# Refining a nanobody against a bacterial GGDEF domain-containing protein

Target, a GGDEF domain-containing protein: MEFSNDGIRDSLTGLMAPSLFYESADRLRSWADRKGESLALIAIDAENCDADQLISVARGMTAELRGGDLLTRIGQQKFALLLLGDRSSAGHVIFRLENTIKPRLSFRSIELDQGESIASALNRLNI

Starting nanobody binder, numbered sequentially: EVQLVESGGRLVRTGGSLRLSCAASGFTGSDAFMGWFRQAPGKEREVVAAISWIRGSTWHADSVKGRFTISRDNAKNTVYLQMNSLKPEDTAVYYCAAMGLTGDVIVSKMYWGQGTQVTVSS

The predicted pose of the binder on its target:
């Protein structure tokens, strides 16, 4: 299963491509800093999923997100989800996803430090 | 050992109201989530509502929004689900669930109650 995209959309799942995710996340980070709002990043590992399951996972996660949440497939079987909120907000999302997405997934999350880049946050989650 | 005990499920008529309770024991979760799932006959289990223990933030599934309200009583280690305007499609076994949050990185582990039957008749 090959990971490819056109810099805008992921060819497999139709999710925003990582480059668009980074651009959108940068804008959200700037807004959150101005408003004093927290951001949380969730790493989702789908290591046991085939292509059809990855599509189903992407669709299922999208259905659980609010309009402002950002989701990308960041590797062949890895997703990143950035949401406006603190670690409690991430907990709510994981709570819902853990038991509604058919393939078993692994979830890890952090709350971003003030001014922290998305790349730094992803590195903290080893993705 | 964490134990979750649901109560309050019973037979009610369409349009009626019911309050479910979930008492937690063995859980020291100052940093936890609790919530309700339901499973109707022949269907997969689905999340209904959730509440963060410390912050009290809530979430409700679209199918119950405006009708169901999750709440907590930290002194009693108890979570409630107030169910109003009940419909036959709300008929299900309702399960209490909890997820602990520890450390900087959240790693999910779920605990489940035994379930309480809610039946909504015409």
């Amino acid at each position: 299963m090959e990971f490819s995209n056109d810099g805008i959309r992921d060819s497999l799942t139709g999710l925003m491509a990582p480059s668009l995710f980074y651009e959108s996340a940068d804008r959200l980070r700037s807004w959150a800093d101005r408003k004093g709002e927290s951001l949380a990043l969730i790493a989702i590992d789908a290591e046991n999923c085939d292509a059809d399951q990855l599509i189903s996972v992407a669709r299922g996660m999208t259905a659980e997100l609010r309009g402002g949440d950002l989701l990308t497939r960041i590797g062949q079987q890895k997703f990143a989800l950035l949401l406006l909120g603190d670690r409690s907000s991430a907990g709510h999302v994981i709570f819902r996803l853990e038991n509604t997405i058919k393939p078993r997934l692994s979830f890890r999350s952090i709350e971003l430090d003030q001014g922290e880049s998305i790349a730094s946050a992803l590195n903290r989650l080893n993705i | 050992e964490v134990q979750l005990v649901e109560s309050g499920g019973r037979l009610v008529r369409t349009g009626g109201s019911l309050r479910l309770s979930c008492a937690a024991s063995g859980f020291t979760g100052s940093d936890a989530f609790m919530g309700w799932f339901r499973q109707a006959p022949g269907k997969e289990r689905e999340v209904v509502a959730a509440i963060s223990w410390i912050r009290g933030s809530t979430w409700h599934a679209d199918s119950v929004k405006g009708r169901f309200t999750i709440s907590r009583d930290n002194a009693k280690n108890t979570v409630y689900l107030q169910m109003n305007s009940l419909k036959p499609e709300d008929t299900a076994v309702y399960y209490c669930a909890a997820m602990g949050l520890t450390g900087d990185v959240i790693v999910s582990k779920m605990y489940w109650g035994q379930g309480t039957q809610v039946t909504v008749s015409s």

All structures and binding effects described here come from computation, not measurement.

## Round 1

Binder Ala32 (CDR1) has no steady target contact, while Ser52 (CDR2) hydrogen-bonds to target Ser88. Does Ala32→Ile + Ser52→Ala damage binding?

Result: It doesn't; predicted binding improves, and this design becomes the parent, the base for further mutations. Ile32 makes no steady contact, and Ala52 only grazes Ser88. Binder Arg55 gains a salt bridge to target Glu111 and binder Trp59 meets target His92, so the benefit may be indirect.

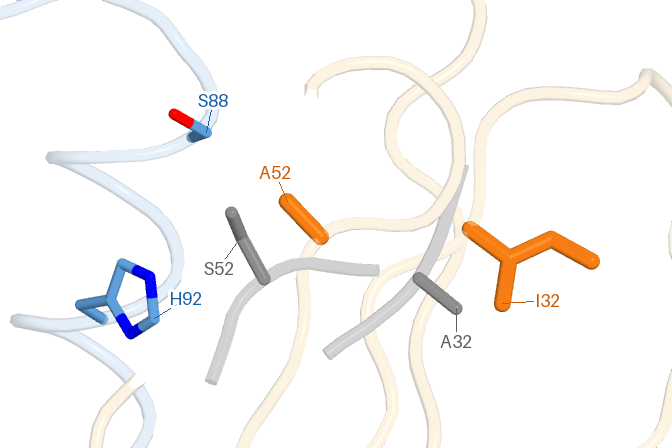
Ser52→Ala + Ala32→Ile with target Ser88 and His92; old side chains are gray, new ones orange and target residues blue. Each close-up shows one of several predicted models, with close polar atoms joined by dashes; the text follows the consensus of the predictions, so the two can differ.

## Round 2

Binder Ala52 grazes target Ser88, and binder Met99 (CDR3) lies against target Gly91, Ile94 and Phe95. What is the expected outcome of Ala52→Ile + Met99→Leu?

Result: Binding is likely much impaired, and the parent stays. No reliable pose emerges. Branched isoleucine may crowd position 52, though the mutations are not separated here.

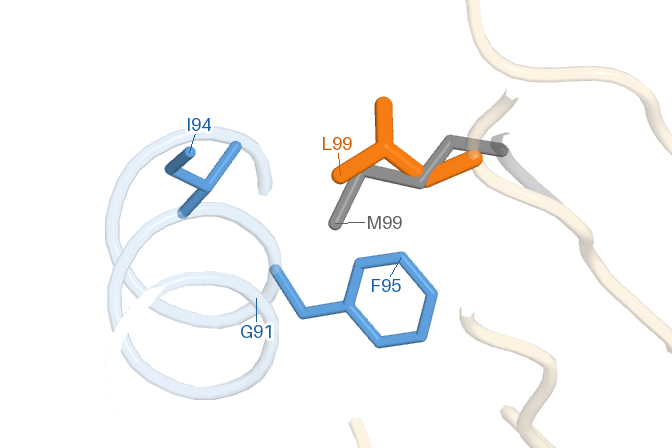
Met99→Leu with target Gly91, Ile94 and Phe95.

## Round 3

In the binder's CDR3, Ala97 touches target Phe95, the Gly103 backbone hydrogen-bonds to target Arg87, and Met110 rests on target Phe95 and Glu98. Does Ala97→Leu + Gly103→Asp + Met110→Arg weaken the interaction?

Result: Yes, the modelled interaction weakens greatly, and the mutations are dropped. Leu97 still touches Phe95 and Asp103 forms a salt bridge with Arg87, but Arg110 keeps only Glu98. Disturbed nonpolar packing around Phe95 may outweigh the new charge pair.

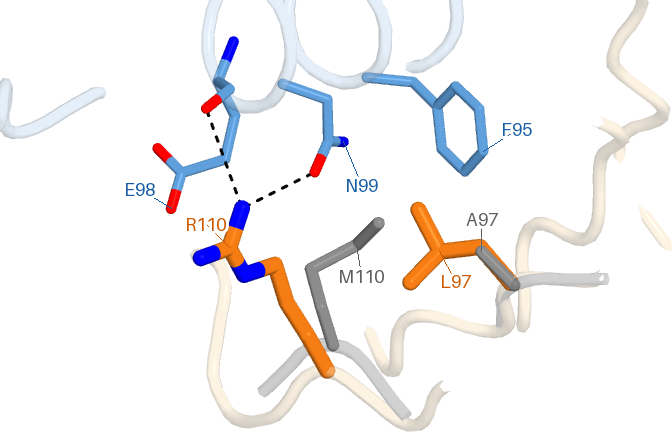
Met110→Arg + Ala97→Leu with target Phe95, Glu98 and Asn99, the old binder laid onto the new pose.

## Round 4

Binder Arg55 (CDR2) forms salt bridges with target Asp86 and Glu111. In CDR3, Ser108 contacts target Ile94 and Phe107, and Met110 covers target Phe95 and Glu98. Is Arg55→Asp + Ser108→Ala + Met110→Gln damaging?

Result: It isn't; predicted binding is about the same, so the parent stays. Asp55 hydrogen-bonds to target Ser88 but sits near the like-charged Asp86. Ala108 makes only light contact, while Gln110 adds a hydrogen bond to target Asn99. Gains and losses plausibly cancel.

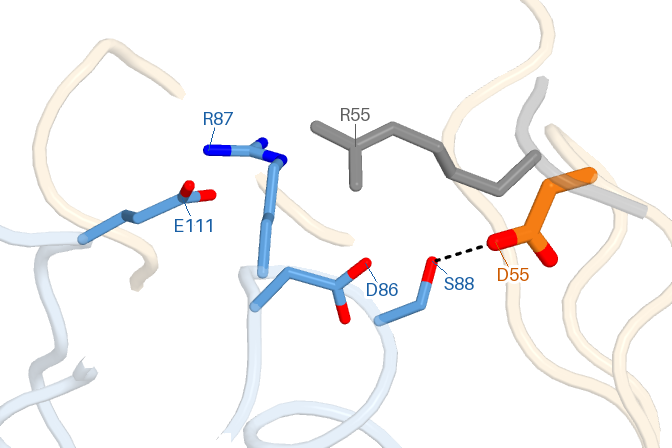
Arg55→Asp with target Asp86, Arg87, Ser88 and Glu111.

## Round 5

Binder Ala97 and Met99 both touch target Phe95, and binder Val107 (CDR3) leans on Arg108 in a target strand. How should Ala97→Leu + Met99→Leu + Val107→Leu compare with the parent?

Result: It likely binds far worse and is discarded. Without a dependable pose, contacts cannot explain why. Leu97 also features in round 3, suggesting limited room beside Phe95.

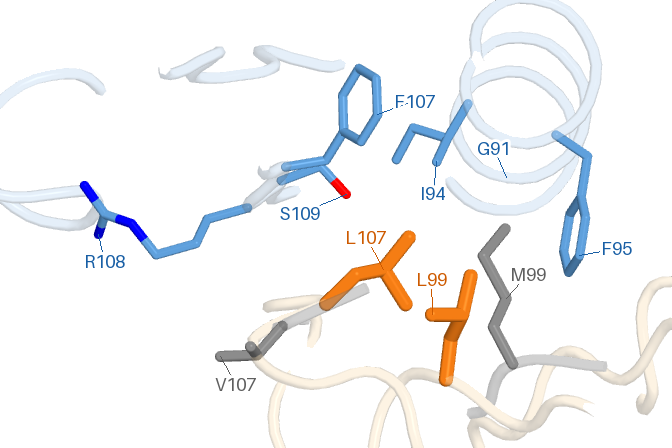
Met99→Leu + Val107→Leu with target Gly91, Ile94, Phe95 and Arg108.

## Round 6

Binder Phe33 (CDR1) and Met99 share target Gly91 and Phe95, with Phe33 also reaching target His92. Binder Ile106 (CDR3) touches target Arg87 and pairs backbones with target Ser109. Does Phe33→Ile + Met99→Leu + Ile106→Gly weaken the interaction?

Result: No, the predicted interaction tightens, making this the parent. Ile33 keeps the old contacts and adds target Ser88, Leu99 covers the same residues as methionine, and Gly106 loses the backbone pairing. The branched side chains may fit the target helix more snugly, although no mutation can be credited alone. Leu99 is evidently tolerated here, casting suspicion on its companions in rounds 2 and 5.

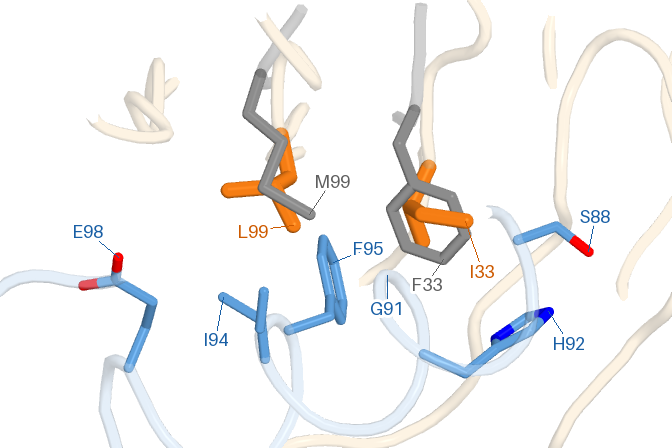
Phe33→Ile + Met99→Leu with target Ser88, Gly91, His92, Ile94 and Phe95.

## Round 7

Binder Ile33 spans target Ser88, Gly91, His92 and Phe95, while binder Leu101 (CDR3) covers target Arg87 and Gly91. Does Ile33→Val + Leu101→Asp damage binding?

Result: It does; predicted binding suffers badly, and the parent stays. Val33 misses His92, Asp101 holds no steady contact, and the binder shifts. Lost nonpolar coverage of the helix is a likely cause.

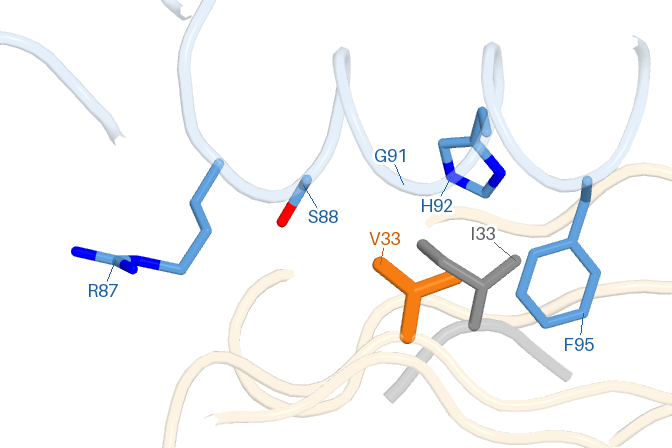
Ile33→Val with target Ser88, Gly91, His92 and Phe95.

## Round 8

In the binder's CDR3, Ala98 brushes target Phe95, Leu99 covers target Gly91, Ile94 and Phe95, and Leu101 meets target Arg87 and Gly91. What is expected of Ala98→Met + Leu99→Gln + Leu101→Tyr?

Result: Binding is likely far weaker, so none is kept. Met98 has no steady contact, Gln99 loses Gly91, and Tyr101 only skims target Ile94 and Ser109. Having no side chain, Gly91 leaves a hollow that the leucines probably fill better.

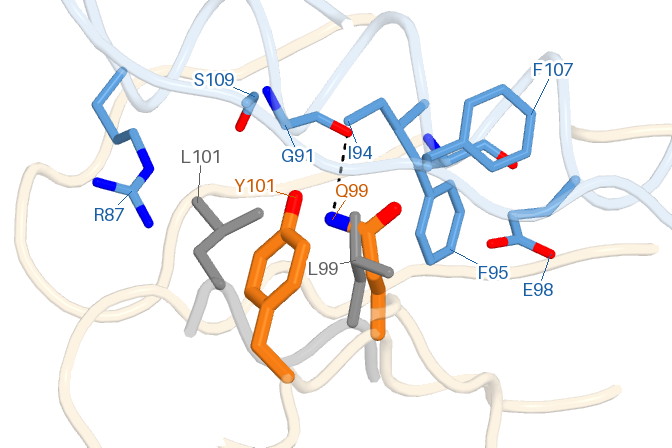
Leu99→Gln + Leu101→Tyr with target Arg87, Gly91, Ile94, Phe95 and Ser109.

## Round 9

On the binder, Val107 leans on target Arg108, Ser108 pairs backbones with target Phe107, and Met110 covers target Phe95 and Glu98. Does Val107→Glu + Ser108→Ala + Met110→Gln weaken the interaction?

Result: Yes, the computed interaction weakens, and the parent stands. Ala108 and Gln110 preserve those contacts, but Glu107 only brushes Arg108, forming no salt bridge. Since the other two appear in the neutral round 4, losing valine's packing is the likelier cause.

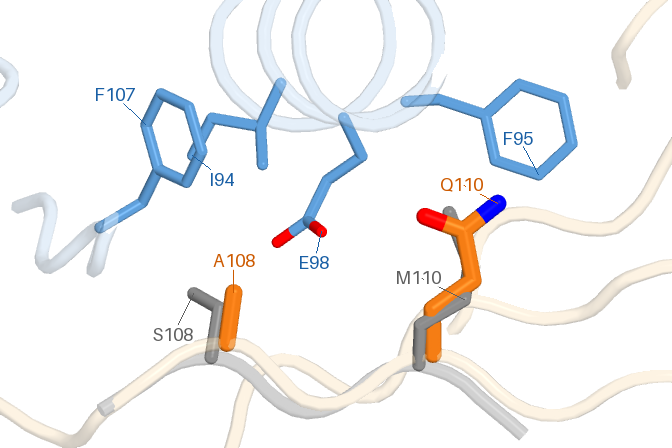
Met110→Gln + Ser108→Ala with target Ile94, Phe95, Glu98 and Phe107.

## Round 10

Binder Ile33 lies along the target helix from Ser88 to Phe95, and binder Trp59 (CDR2) rests against target Arg96. Is Ile33→Asn + Trp59→Glu damaging?

Result: It is; modelled binding suffers severely, and both are dropped. Asn33 hydrogen-bonds to the Ser88 backbone but loses target His92 and Phe95. Glu59 trades Arg96 for His92, and the pose moves. These polar groups seem poor substitutes for broad hydrophobic contact.

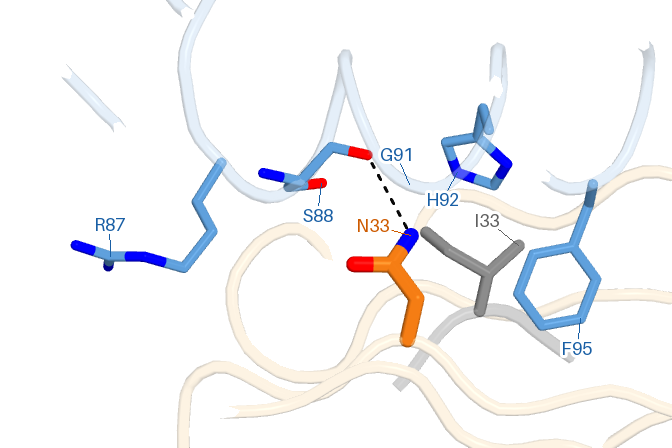
Ile33→Asn with target Ser88, Gly91, His92 and Phe95.

## Round 11

Binder Ser57 (CDR2) hydrogen-bonds to target His92, while binder Val107 and Ser108 hold target Arg108 and Phe107, respectively. How should Ser57→Thr + Val107→Glu + Ser108→Pro fare?

Result: Binding is likely impaired, and the parent remains. Thr57 keeps the His92 bonds, but Glu107 leaves Arg108. Pro108 touches target Ile94 and Phe107 without pairing backbones, consistent with proline's missing amide hydrogen. A looser hold on the strand may explain the decline.

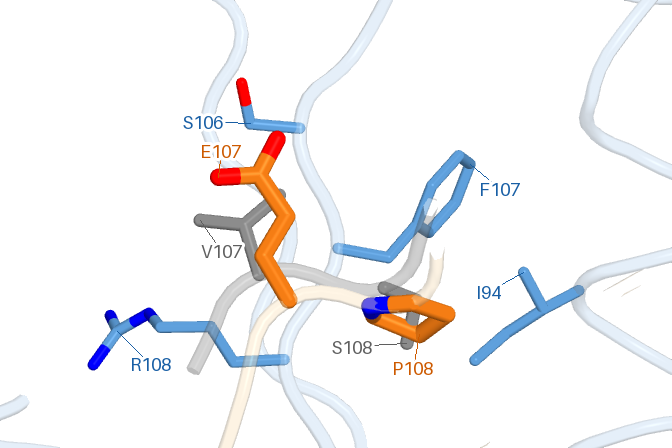
Ser108→Pro + Val107→Glu with target Ile94, Ser106, Phe107 and Arg108.

## Round 12

On the binder, Gly103 now lacks steady contact, Gly106 skims target Phe107 and Arg108, and Ser108 pairs with Phe107. Does Gly103→Tyr + Gly106→Phe + Ser108→Ala weaken the interaction?

Result: Yes, it is predicted to weaken, and none is kept. Tyr103 grazes target Arg87, Phe106 regains backbone pairing with target Ser109, and Ala108 adds target Ile94. These gains do not explain the decline; perhaps the loop benefits from glycine's flexibility.

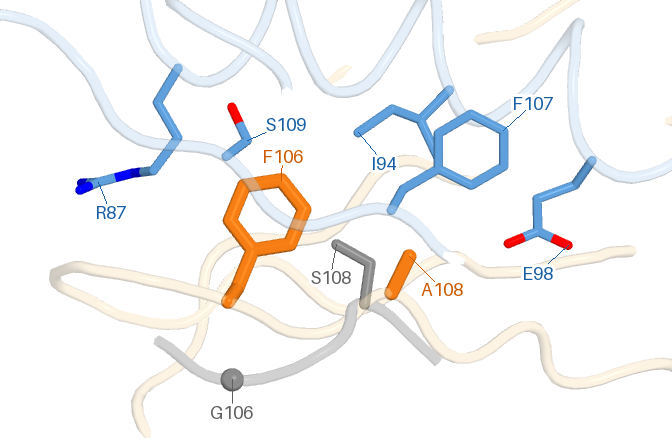
Ser108→Ala + Gly106→Phe with target Arg87, Ile94, Phe107 and Ser109.

## Round 13

Binder Asp31 (CDR1) has no steady contact in the parent, and Ala52 lightly touches target Ser88 and His92. Does Asp31→Tyr + Ala52→Tyr damage binding?

Result: It does; predicted binding falls sharply, and the parent stays. Tyr31 finds no steady partner. Tyr52 hydrogen-bonds to His92, but the binder shifts, its Ile33 losing His92 and its framework Arg45 losing target Asn99. The ring at 52 may wedge the surfaces apart.

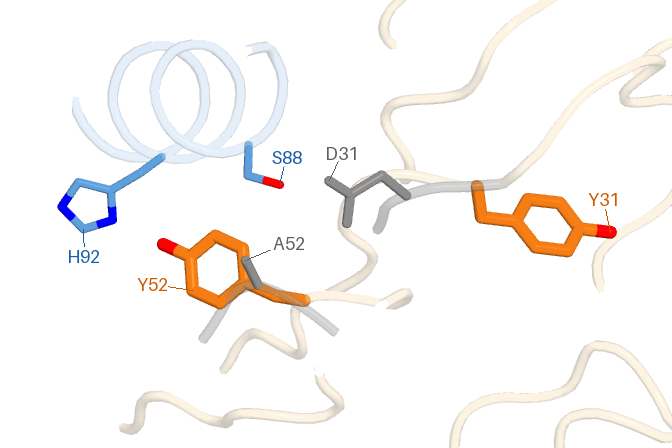
Ala52→Tyr + Asp31→Tyr with target Ser88 and His92.

## Round 14

Binder Arg55 forms a salt bridge with target Asp86, and binder Ala97 abuts target Phe95. What is the expected outcome of Arg55→His + Ala97→Trp?

Result: Binding is likely much impaired, and both are discarded. No trustworthy pose is found. Round 4 tolerates losing Arg55, whereas every design enlarging Ala97 fares badly, so crowding by tryptophan is the stronger suspect.

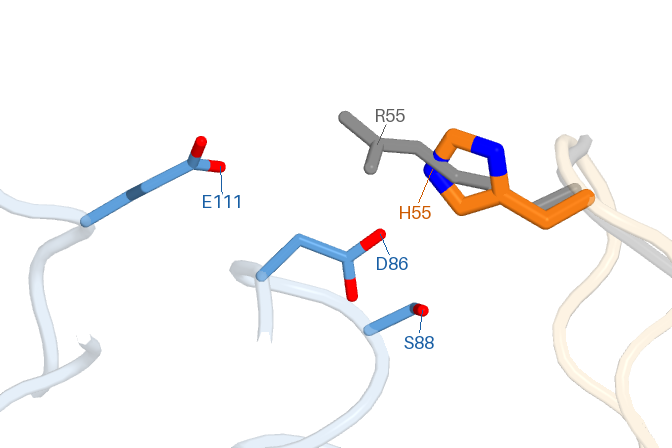
Arg55→His with target Asp86, Ser88 and Glu111, the variant laid onto the parent's pose.

## Round 15

On the binder, Ala52 brushes target Ser88 and His92, Arg55 pairs with target Asp86, and Met110 covers target Phe95 and Glu98. Does Ala52→Tyr + Arg55→Lys + Met110→Val weaken the interaction?

Result: Yes, the modelled interaction weakens greatly, and the parent stands. Lys55 keeps the salt bridge, Tyr52 presses against Ser88, and Val110 no longer reaches Phe95. Bulk at 52 and reduced coverage of Phe95 may both contribute.

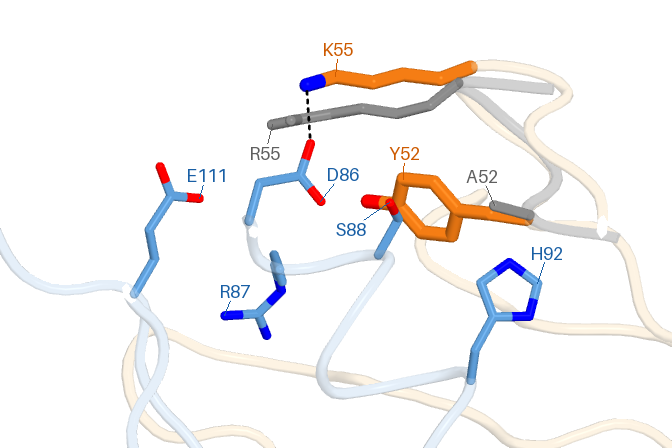
Ala52→Tyr + Arg55→Lys with target Asp86, Ser88 and His92.

## Round 16

Binder Ile54 (CDR2) has no steady contact. In CDR3, the Thr102 backbone hydrogen-bonds to target Arg87, and Val105 skims target Arg108 and Arg124. Does Ile54→Glu + Thr102→Ser + Val105→Thr damage binding?

Result: It doesn't; predicted binding improves, and all three are kept. Glu54 and Ser102 make no steady contact, and Thr105 touches as lightly as valine. Elsewhere, binder Asp31 gains a salt bridge to Arg87, and binder Ser108 adds a hydrogen bond to the backbone of target Phe107. Any benefit seems indirect, perhaps through loop positioning.

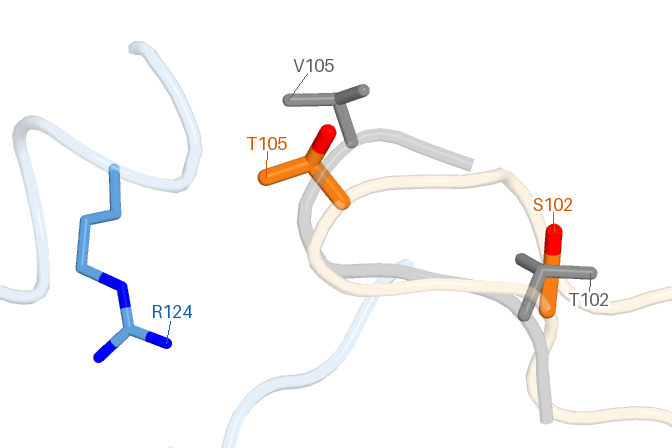
Val105→Thr + Thr102→Ser with target Arg124.

## What this target wants from a binder

The best design combines rounds 1, 6 and 16 and is predicted to bind far better than the start: EVQLVESGGRLVRTGGSLRLSCAASGFTGSDIIMGWFRQAPGKEREVVAAIAWERGSTWHADSVKGRFTISRDNAKNTVYLQMNSLKPEDTAVYYCAALGLSGDTGVSKMYWGQGTQVTVSS

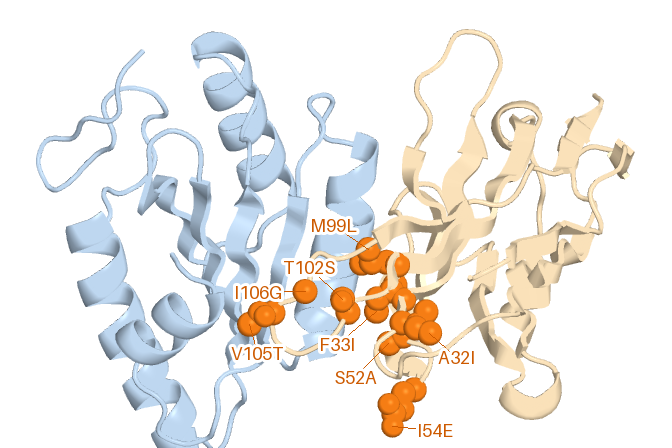
The whole final complex, with the target pale blue, the binder pale orange and side chains that differ from the start as orange spheres.

The predictions favor close nonpolar packing on the target helix around Gly91 and Phe95. Binder Ile33, Leu99, Leu101 and Met110 supply it, supported by Phe37, Val47, Ala50 and Ala97, with Trp59 against target Arg96.

Around this core, the favored design places polar partners: binder Asp31 with target Arg87, Glu44 with target Lys102, Arg45 with target Asn99, Arg55 with target Asp86, Ser57 with target His92, and Asp104 with target Arg124. Along the target strand, the predictions prefer valine at binder position 107 and a backbone able to hydrogen-bond at 108.

They disfavor designs with bulk at binder positions 52 or 97, smaller or more polar replacements at 33, 99 and 101, glutamate at 107, or aromatic rings replacing glycines 103 and 106. Because the mutations come in groups, these preferences are inferences, but an added salt bridge or hydrogen bond repeatedly fails to offset lost packing on the helix.